# Nanobody design against eukaryotic translation initiation factor 4 gamma 1-like

Target, from Bilateria: MCLCVQANLDEQQMSSNMLVRALMTCICQSAIIYETPNKVDAAKISKRAKVLQKYLSDDKKELQALYALQALMVELEQPANLLRMFFDSLYDEDVIKEEAFYKWESSKDPAEQQGKGVALKSVTAFFTWLREAEDEDESDNS

Starting nanobody (both chains are numbered sequentially): QVQLQESGGGLVQAGGSLRLSCAASGNIDDGDFMGWYRQAPGKEREFVAAILEEKMTVYADSVKGRFTISRDNAKNTVYLQMNSLKPEDTAVYYCASLENDYWGQGTQVTVSS

Predicted starting complex, target first:
Amino acid sequence: MCLCVQANLDEQQMSSNMLVRALMTCICQSAIIYETPNKVDAAKISKRAKVLQKYLSDDKKELQALYALQALMVELEQPANLLRMFFDSLYDEDVIKEEAFYKWESSKDPAEQQGKGVALKSVTAFFTWLREAEDEDESDNS
Amino acid sequence: QVQLQESGGGLVQAGGSLRLSCAASGNIDDGDFMGWYRQAPGKEREFVAAILEEKMTVYADSVKGRFTISRDNAKNTVYLQMNSLKPEDTAVYYCASLENDYWGQGTQVTVSS
Repeated sequence: MCLCVQANLDEQQMSSNMLVRALMTCICQSAIIYETPNKVDAAKISKRAKVLQKYLSDDKKELQALYALQALMVELEQPANLLRMFFDSLYDEDVIKEEAFYKWESSKDPAEQQGKGVALKSVTAFFTWLREAEDEDESDNS
Repeated sequence: QVQLQESGGGLVQAGGSLRLSCAASGNIDDGDFMGWYRQAPGKEREFVAAILEEKMTVYADSVKGRFTISRDNAKNTVYLQMNSLKPEDTAVYYCASLENDYWGQGTQVTVSS
């Protein structure tokens, strides 16, 4: 933990954001099954859910993790359905909560626009489902 | 408890290379998330590289293409190969076990122009 609280808050936040992004990238990349089509090994996400929950401590960190996943999709050249599979697993494991998903969906941060259009289209069904679950008064989907 | 010990730091001319080692003593998970961080004087500690299990690697943009992280699980050791070093790489380099939040004491790397 960095002790630069009073003098370098912005630098500490940037270092923490880079850690969160690295963790998300590494864990998600390790969970990819390289077949045609590529798939997600949900068990590997589940195995690492506690470390993700530890470092994704608020919605700002969760948003940084979603930006890292967006960038990973760009690096992999946008494999079909892969992002939606990650969103499903991350939501099911309570690693990323609905508030952060909505913030990512609506974000217009100019630094994070690469691949955003393709990413948004690939997860339309996820967000439709998320909104319907909220409207149905059934908050517990166990 | 787990103790992490870095080695391989030192003084090197710009353009040179160094290889850092991080030996773990104690009970560490073979699949643990391991990483390298660095801290220059007066600066916040910054992420350098991370490796998950045997092969998934991530690098900070400032070191991508010049640094390579690797690990030898049989020796319980993580390595950082640092090539094409620049004066901006001067820092104390820390090894970390990210899942268990263990940190080494650091090793000094100084790159002279």

All structures and effects described here come from computational prediction, not measurement.

## Step 1: D32R + L98I

Problem: How do D32R in the binder's CDR1 and L98I in its CDR3 affect the starting design?

Solution: The pair is predicted to bind far better and becomes the reference, the design to which later swaps are applied. Leu98 only grazes the target, whereas Ile98 rests against the target's Tyr55 and hydrogen-bonds to it through the backbone. Arg32 brushes the target's Arg48, where Asp32 has no stable partner. The pose also shifts, and neither swap can be credited alone.

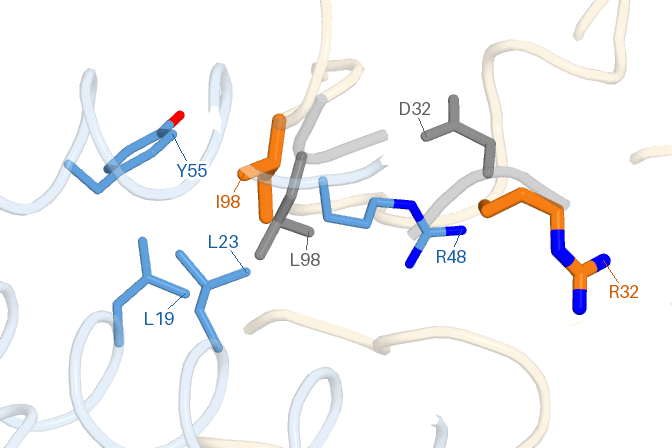
D32R + L98I with target Leu19, Leu23, Arg48 and Tyr55, showing old side chains in gray, new ones in orange and target residues in blue. Throughout, dashed lines are the polar contacts of just the one model drawn; the text counts only contacts that most of the models share.

## Step 2: R32E + I98F

Problem: What happens with R32E + I98F, an acid in CDR1 and an aromatic ring in CDR3?

Solution: Predicted affinity decreases, so the reference stays. Phe98 keeps the backbone bond to the target's Tyr55 and adds packing against its Leu19 and Leu23, but Glu32 finds no lasting partner. In the shifted pose, the binder's Phe33 leaves the target's Arg48. Extra hydrophobic contact does not guarantee improvement.

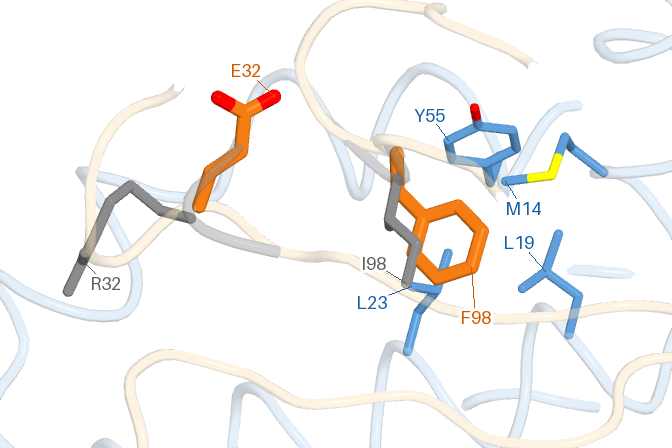
R32E + I98F near target Leu19, Leu23 and Tyr55, with the old binder laid onto the new pose.

## Step 3: F33L

Problem: What does F33L, which replaces a CDR1 ring with a branched side chain, do to this reference?

Solution: The variant is a far poorer predicted binder and is dropped. Phe33 lies against the target's Leu23, Cys26, Ile27 and Arg48, while the leucine variant cannot be placed reliably. This particular pose may depend on the ring's reach.

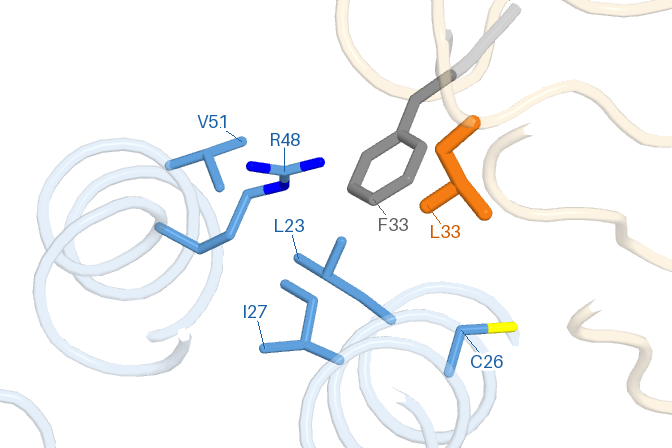
F33L with target Leu23, Cys26, Ile27 and Arg48.

## Step 4: I98Y + E99P

Problem: How does CDR3 respond to I98Y + E99P?

Solution: The calculation strongly disfavors the pair, and it is discarded. Tyr98 retains the backbone bond to the target's Tyr55, but Pro99 gives up glutamate's salt bridge with the target's Arg48 and lies against Lys54 and Tyr55 in a different pose. The lost charge and proline's rigidity could both contribute.

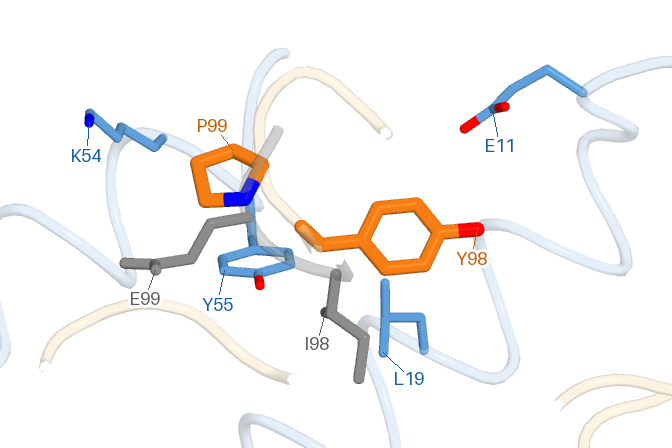
I98Y + E99P near target Leu19, Lys54 and Tyr55, with the old binder laid onto the new pose.

## Step 5: E99Y

Problem: What is the effect of E99Y alone in CDR3?

Solution: This swap is expected to reduce affinity and is not kept. Tyr99 trades the salt bridge with the target's Arg48 for contact with its Val51, and the binder's Phe33 loses the target's Cys26. An acid apparently suits this basic neighborhood better than a neutral ring.

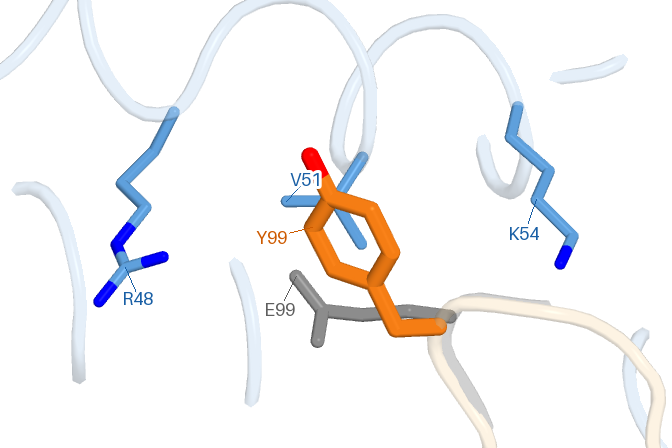
E99Y near target Arg48, Val51 and Lys54, with the old binder laid onto the new pose.

## Step 6: G31L + E54S

Problem: What follows from G31L in CDR1 together with E54S in CDR2?

Solution: Predicted affinity increases, making this the new reference. Neither position holds a steady target contact before or after, so the effect seems indirect, perhaps through loop shape. As the pose shifts, the binder's Asp30 forms a salt bridge with the target's Arg48, and Arg32 meets the target's Ser30. The binder's Phe33 leaves Ile27 and Arg48 and gains Leu19, while its Glu46 moves away from the target's like-charged Glu11.

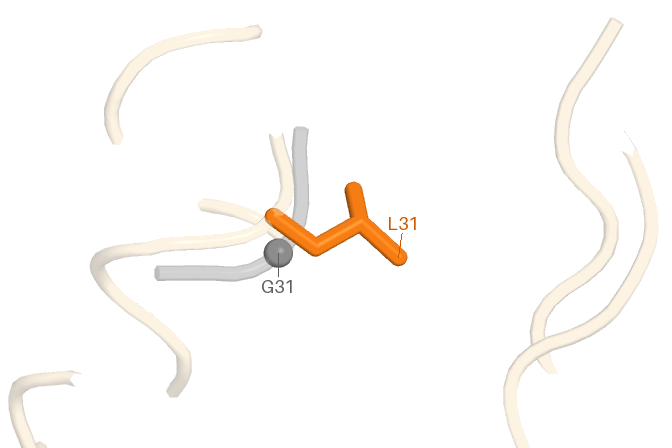
G31L, with the old binder laid onto the new pose and no target residue close enough to draw.

## Step 7: R32Y

Problem: How does R32Y in CDR1 fare?

Solution: It is predicted to bind much worse, leaving the reference unchanged. Arg32 lies along the target's Cys26 and Ser30, but Tyr32 keeps only Ser30. The binder's Glu99 also loses Cys26. Arginine's long, flexible chain may fit this helical surface better than a rigid ring.

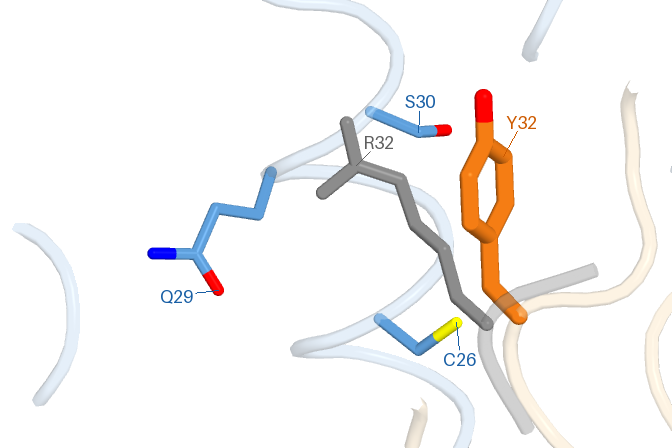
R32Y with target Cys26, Gln29 and Ser30.

## Step 8: R32T + F33Y

Problem: What comes of placing two hydroxyl groups in CDR1 with R32T + F33Y?

Solution: Predicted affinity falls sharply, and the pair is set aside. No dependable pose emerges. Threonine may be too short to replace Arg32, and tyrosine's hydroxyl may suit the target's nonpolar Leu19, Ala22, Leu23 and Cys26 poorly, but these effects cannot be separated.

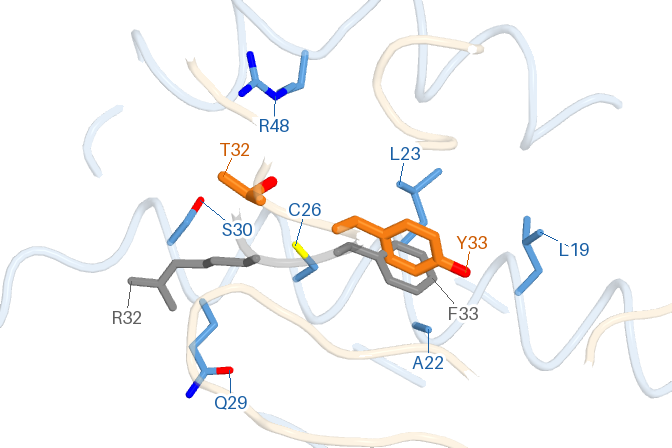
R32T + F33Y with target Leu19, Ala22, Leu23, Cys26 and Ser30.

## Step 9: D30Q

Problem: What changes when D30Q removes a negative charge from CDR1?

Solution: The result is a much poorer predicted binder and is not carried forward. Asp30 pairs with the target's Arg48, while neutral Gln30 makes no stable contact. The binder's Asp61 also loses hydrogen bonds to the target's Gln12 and Ser15, suggesting that the salt bridge helps seat the whole nanobody.

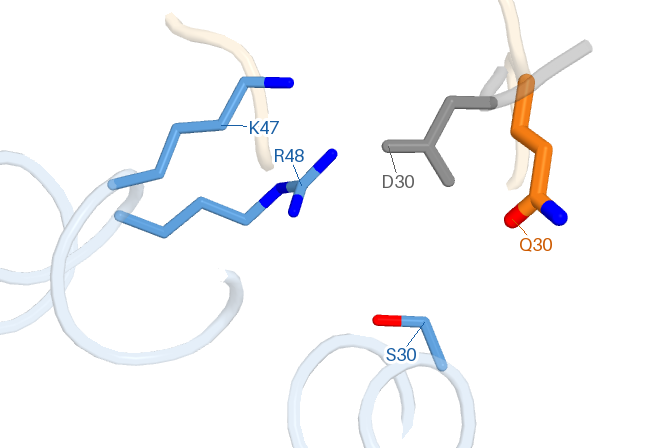
D30Q with target Ser30, Lys47 and Arg48.

## Step 10: V58Y

Problem: How does V58Y, a larger side chain in CDR2, compare with the reference?

Solution: The calculation disfavors it, so valine stays. Val58 sits against the target's Met18 and Leu19, whereas Tyr58 touches Met18 and Ala22. The binder's Tyr59 and Asp61 lose their hydrogen bonds to the target's Ser15, and Asp61 its bond to Gln12. The added bulk probably displaces these neighbors.

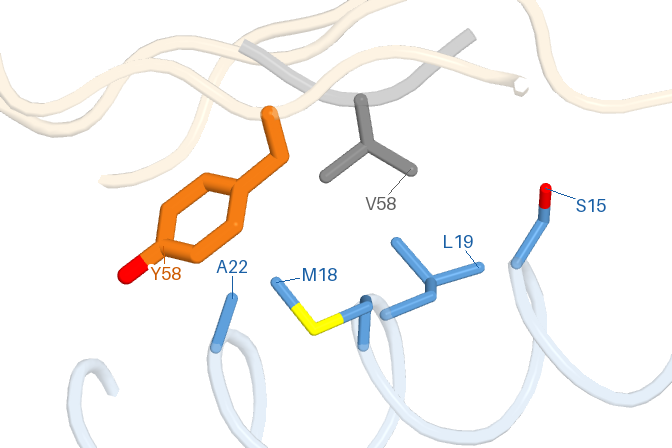
V58Y with target Ser15, Met18, Leu19 and Ala22.

## Step 11: F33W + E99M

Problem: What do F33W in CDR1 and E99M in CDR3 do together?

Solution: They are expected to reduce affinity greatly and are dropped. The binding arrangement becomes uncertain. Tryptophan may crowd the patch that Phe33 occupies, while methionine removes Glu99's charge from beside the target's Arg48. Either could be responsible.

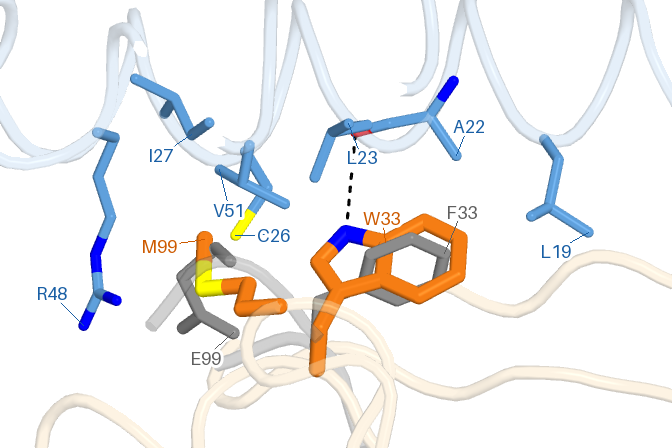
F33W + E99M with target Leu19, Leu23, Cys26, Ile27 and Arg48.

## Step 12: F33S + N100G

Problem: What happens when F33S + N100G shortens side chains in CDR1 and CDR3?

Solution: This design is predicted to bind far worse, and the reference stands. In a different pose, Ser33 hydrogen-bonds to the target's Tyr55 instead of covering the hydrophobic patch. Gly100 loses asparagine's hydrogen bond to the target's Arg48. One new polar bond apparently cannot offset these losses.

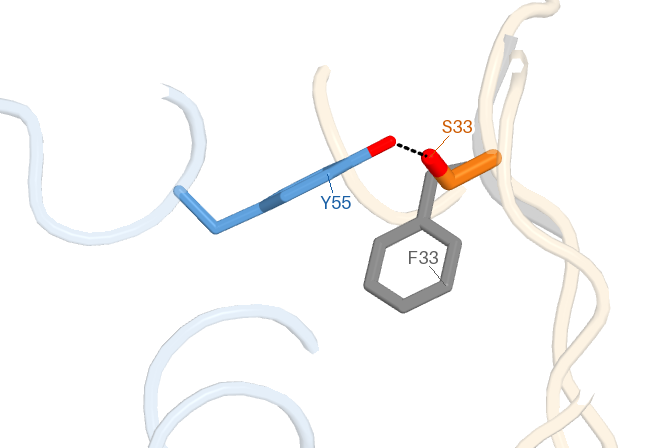
F33S near target Tyr55, with the old binder laid onto the new pose.

## Step 13: R32E + Y59M

Problem: How does the binder take R32E in CDR1 with Y59M in CDR2?

Solution: The pair is heavily disfavored by the calculation and is not retained. Glu32 only skims the target's Cys26 and Ser30. Met59 loses the backbone bond to the target's Ser15 and just reaches Met18, while the binder's Asp61 loses its bond to Gln12. Two separate regions seem to loosen together.

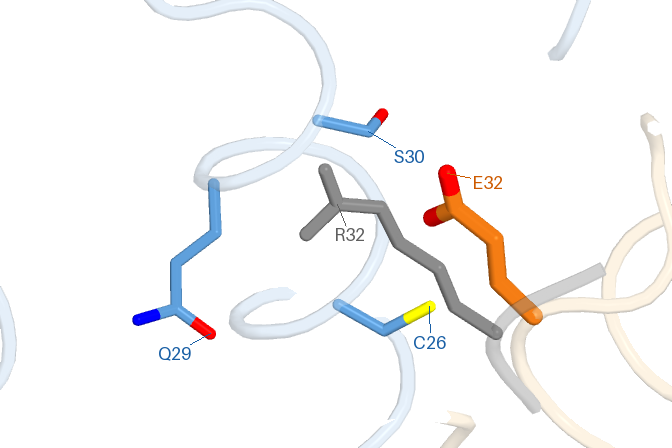
R32E with target Cys26, Gln29 and Ser30.

## Step 14: I98F + E99D

Problem: What results from I98F + E99D, which enlarges one CDR3 residue and shortens the next?

Solution: Predicted affinity decreases steeply, so both swaps are discarded. The variant has no trustworthy pose. In the reference, Ile98 contacts the target's Tyr55, and Glu99 spans its Cys26, Ile27 and Arg48. Aspartate keeps the charge but may lack the reach, though Phe98 could also be the cause.

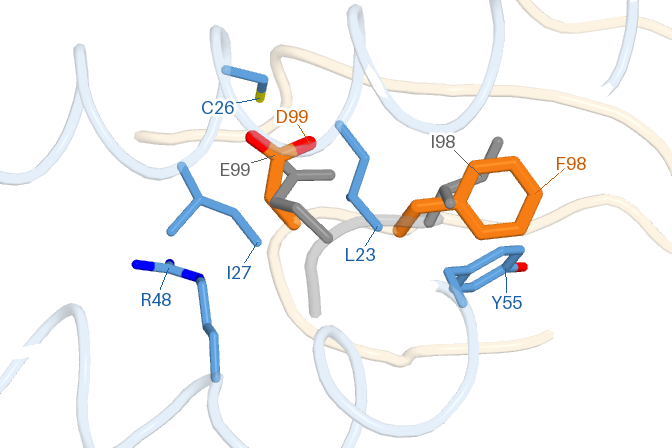
I98F + E99D near target Cys26, Ile27, Arg48 and Tyr55, with the variant laid onto the earlier pose.

## Step 15: F33L

Problem: What does F33L do in a reference that now carries G31L + E54S?

Solution: Here it is expected to enhance affinity, and it becomes the reference. Leu33 keeps the target's Ala22, Leu23 and Cys26 while releasing Leu19. Elsewhere, the binder's Asp61 gains packing against the target's Gln12, and its Leu52 loses Cys26. These small changes do not clearly explain the gain. The contrast with step 3 suggests that the shifted pose gives position 33 a site that leucine can fill.

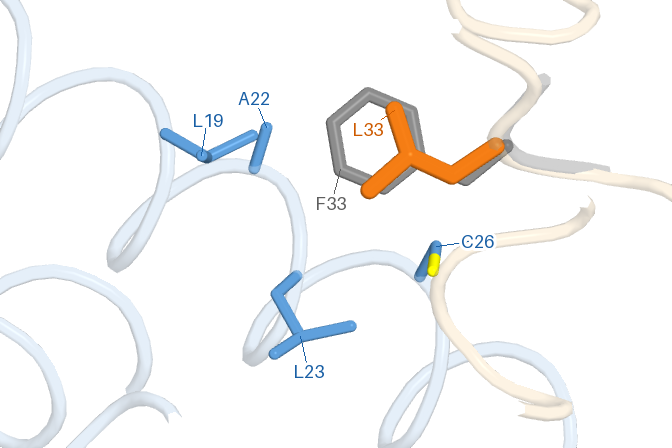
F33L with target Leu19, Ala22, Leu23 and Cys26.

## Step 16: L33S + E99W

Problem: What is the effect of L33S in CDR1 combined with E99W in CDR3?

Solution: The variant is a far poorer predicted binder and is dropped. Ser33 has no steady contact, and Trp99 lies against the target's Leu23, Arg48, Val51 and Leu52 in a different pose. The large ring seemingly cannot replace both leucine's packing and glutamate's charge.

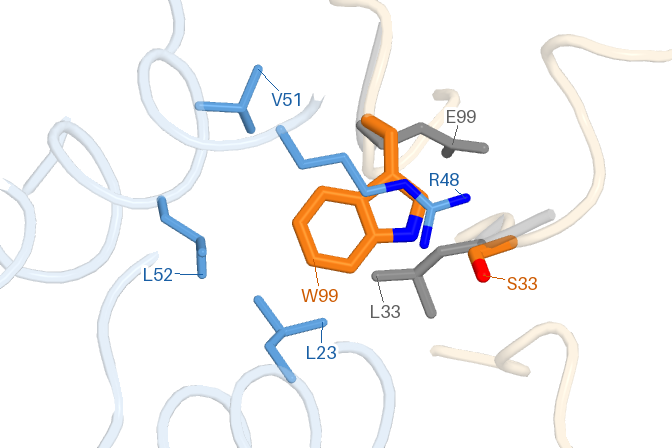
L33S + E99W near target Leu23, Arg48, Val51 and Leu52, with the old binder laid onto the new pose.

## The resulting design

The best design comes from step 15 and carries G31L + D32R + F33L + E54S + L98I. It is predicted to bind far better than the start, with a confidently modelled interface.

Final sequence: QVQLQESGGGLVQAGGSLRLSCAASGNIDDLRLMGWYRQAPGKEREFVAAILESKMTVYADSVKGRFTISRDNAKNTVYLQMNSLKPEDTAVYYCASIENDYWGQGTQVTVSS

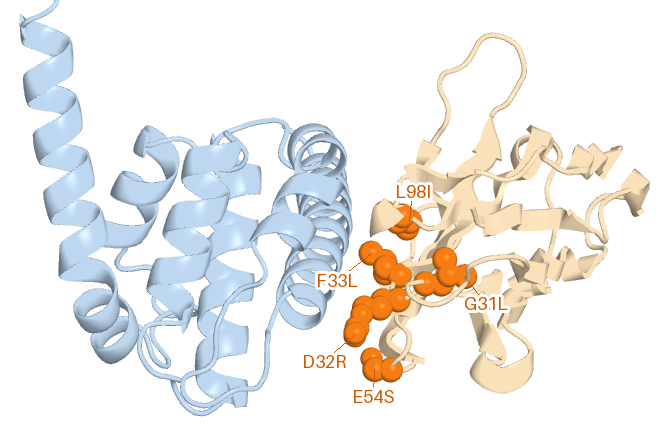
The final complex, with the target pale blue, the binder pale orange and side chains that differ from the start as orange spheres.

## What this target wants

The predictions favor hydrophobic cover for the target's helical face. Binder position 33 covers Ala22, Leu23 and Cys26, with leucine preferred in the final pose and phenylalanine before G31L + E54S. The binder's Phe47, Leu52 and compact Val58 extend this cover toward Met18 and Leu19. Long Arg32 lies along Cys26 and Ser30, and Ile98 meets Tyr55.

Around the target's Arg48, the predictions favor acidic and polar partners: Asp30 for a salt bridge, Glu99 alongside it and Asn100 for a hydrogen bond. The binder's Asp101 pairs with the target's Lys54, while Tyr59 and Asp61 secure the Gln12 and Ser15 end through hydrogen bonds.

The calculation argues against neutralizing Asp30 and against tyrosine at 32, 58 or 99. Serine, tyrosine or tryptophan at 33 and phenylalanine or tyrosine at 98 appear only in disfavored pairs, so the evidence against them is weaker. A swap's predicted value can reverse once the pose shifts.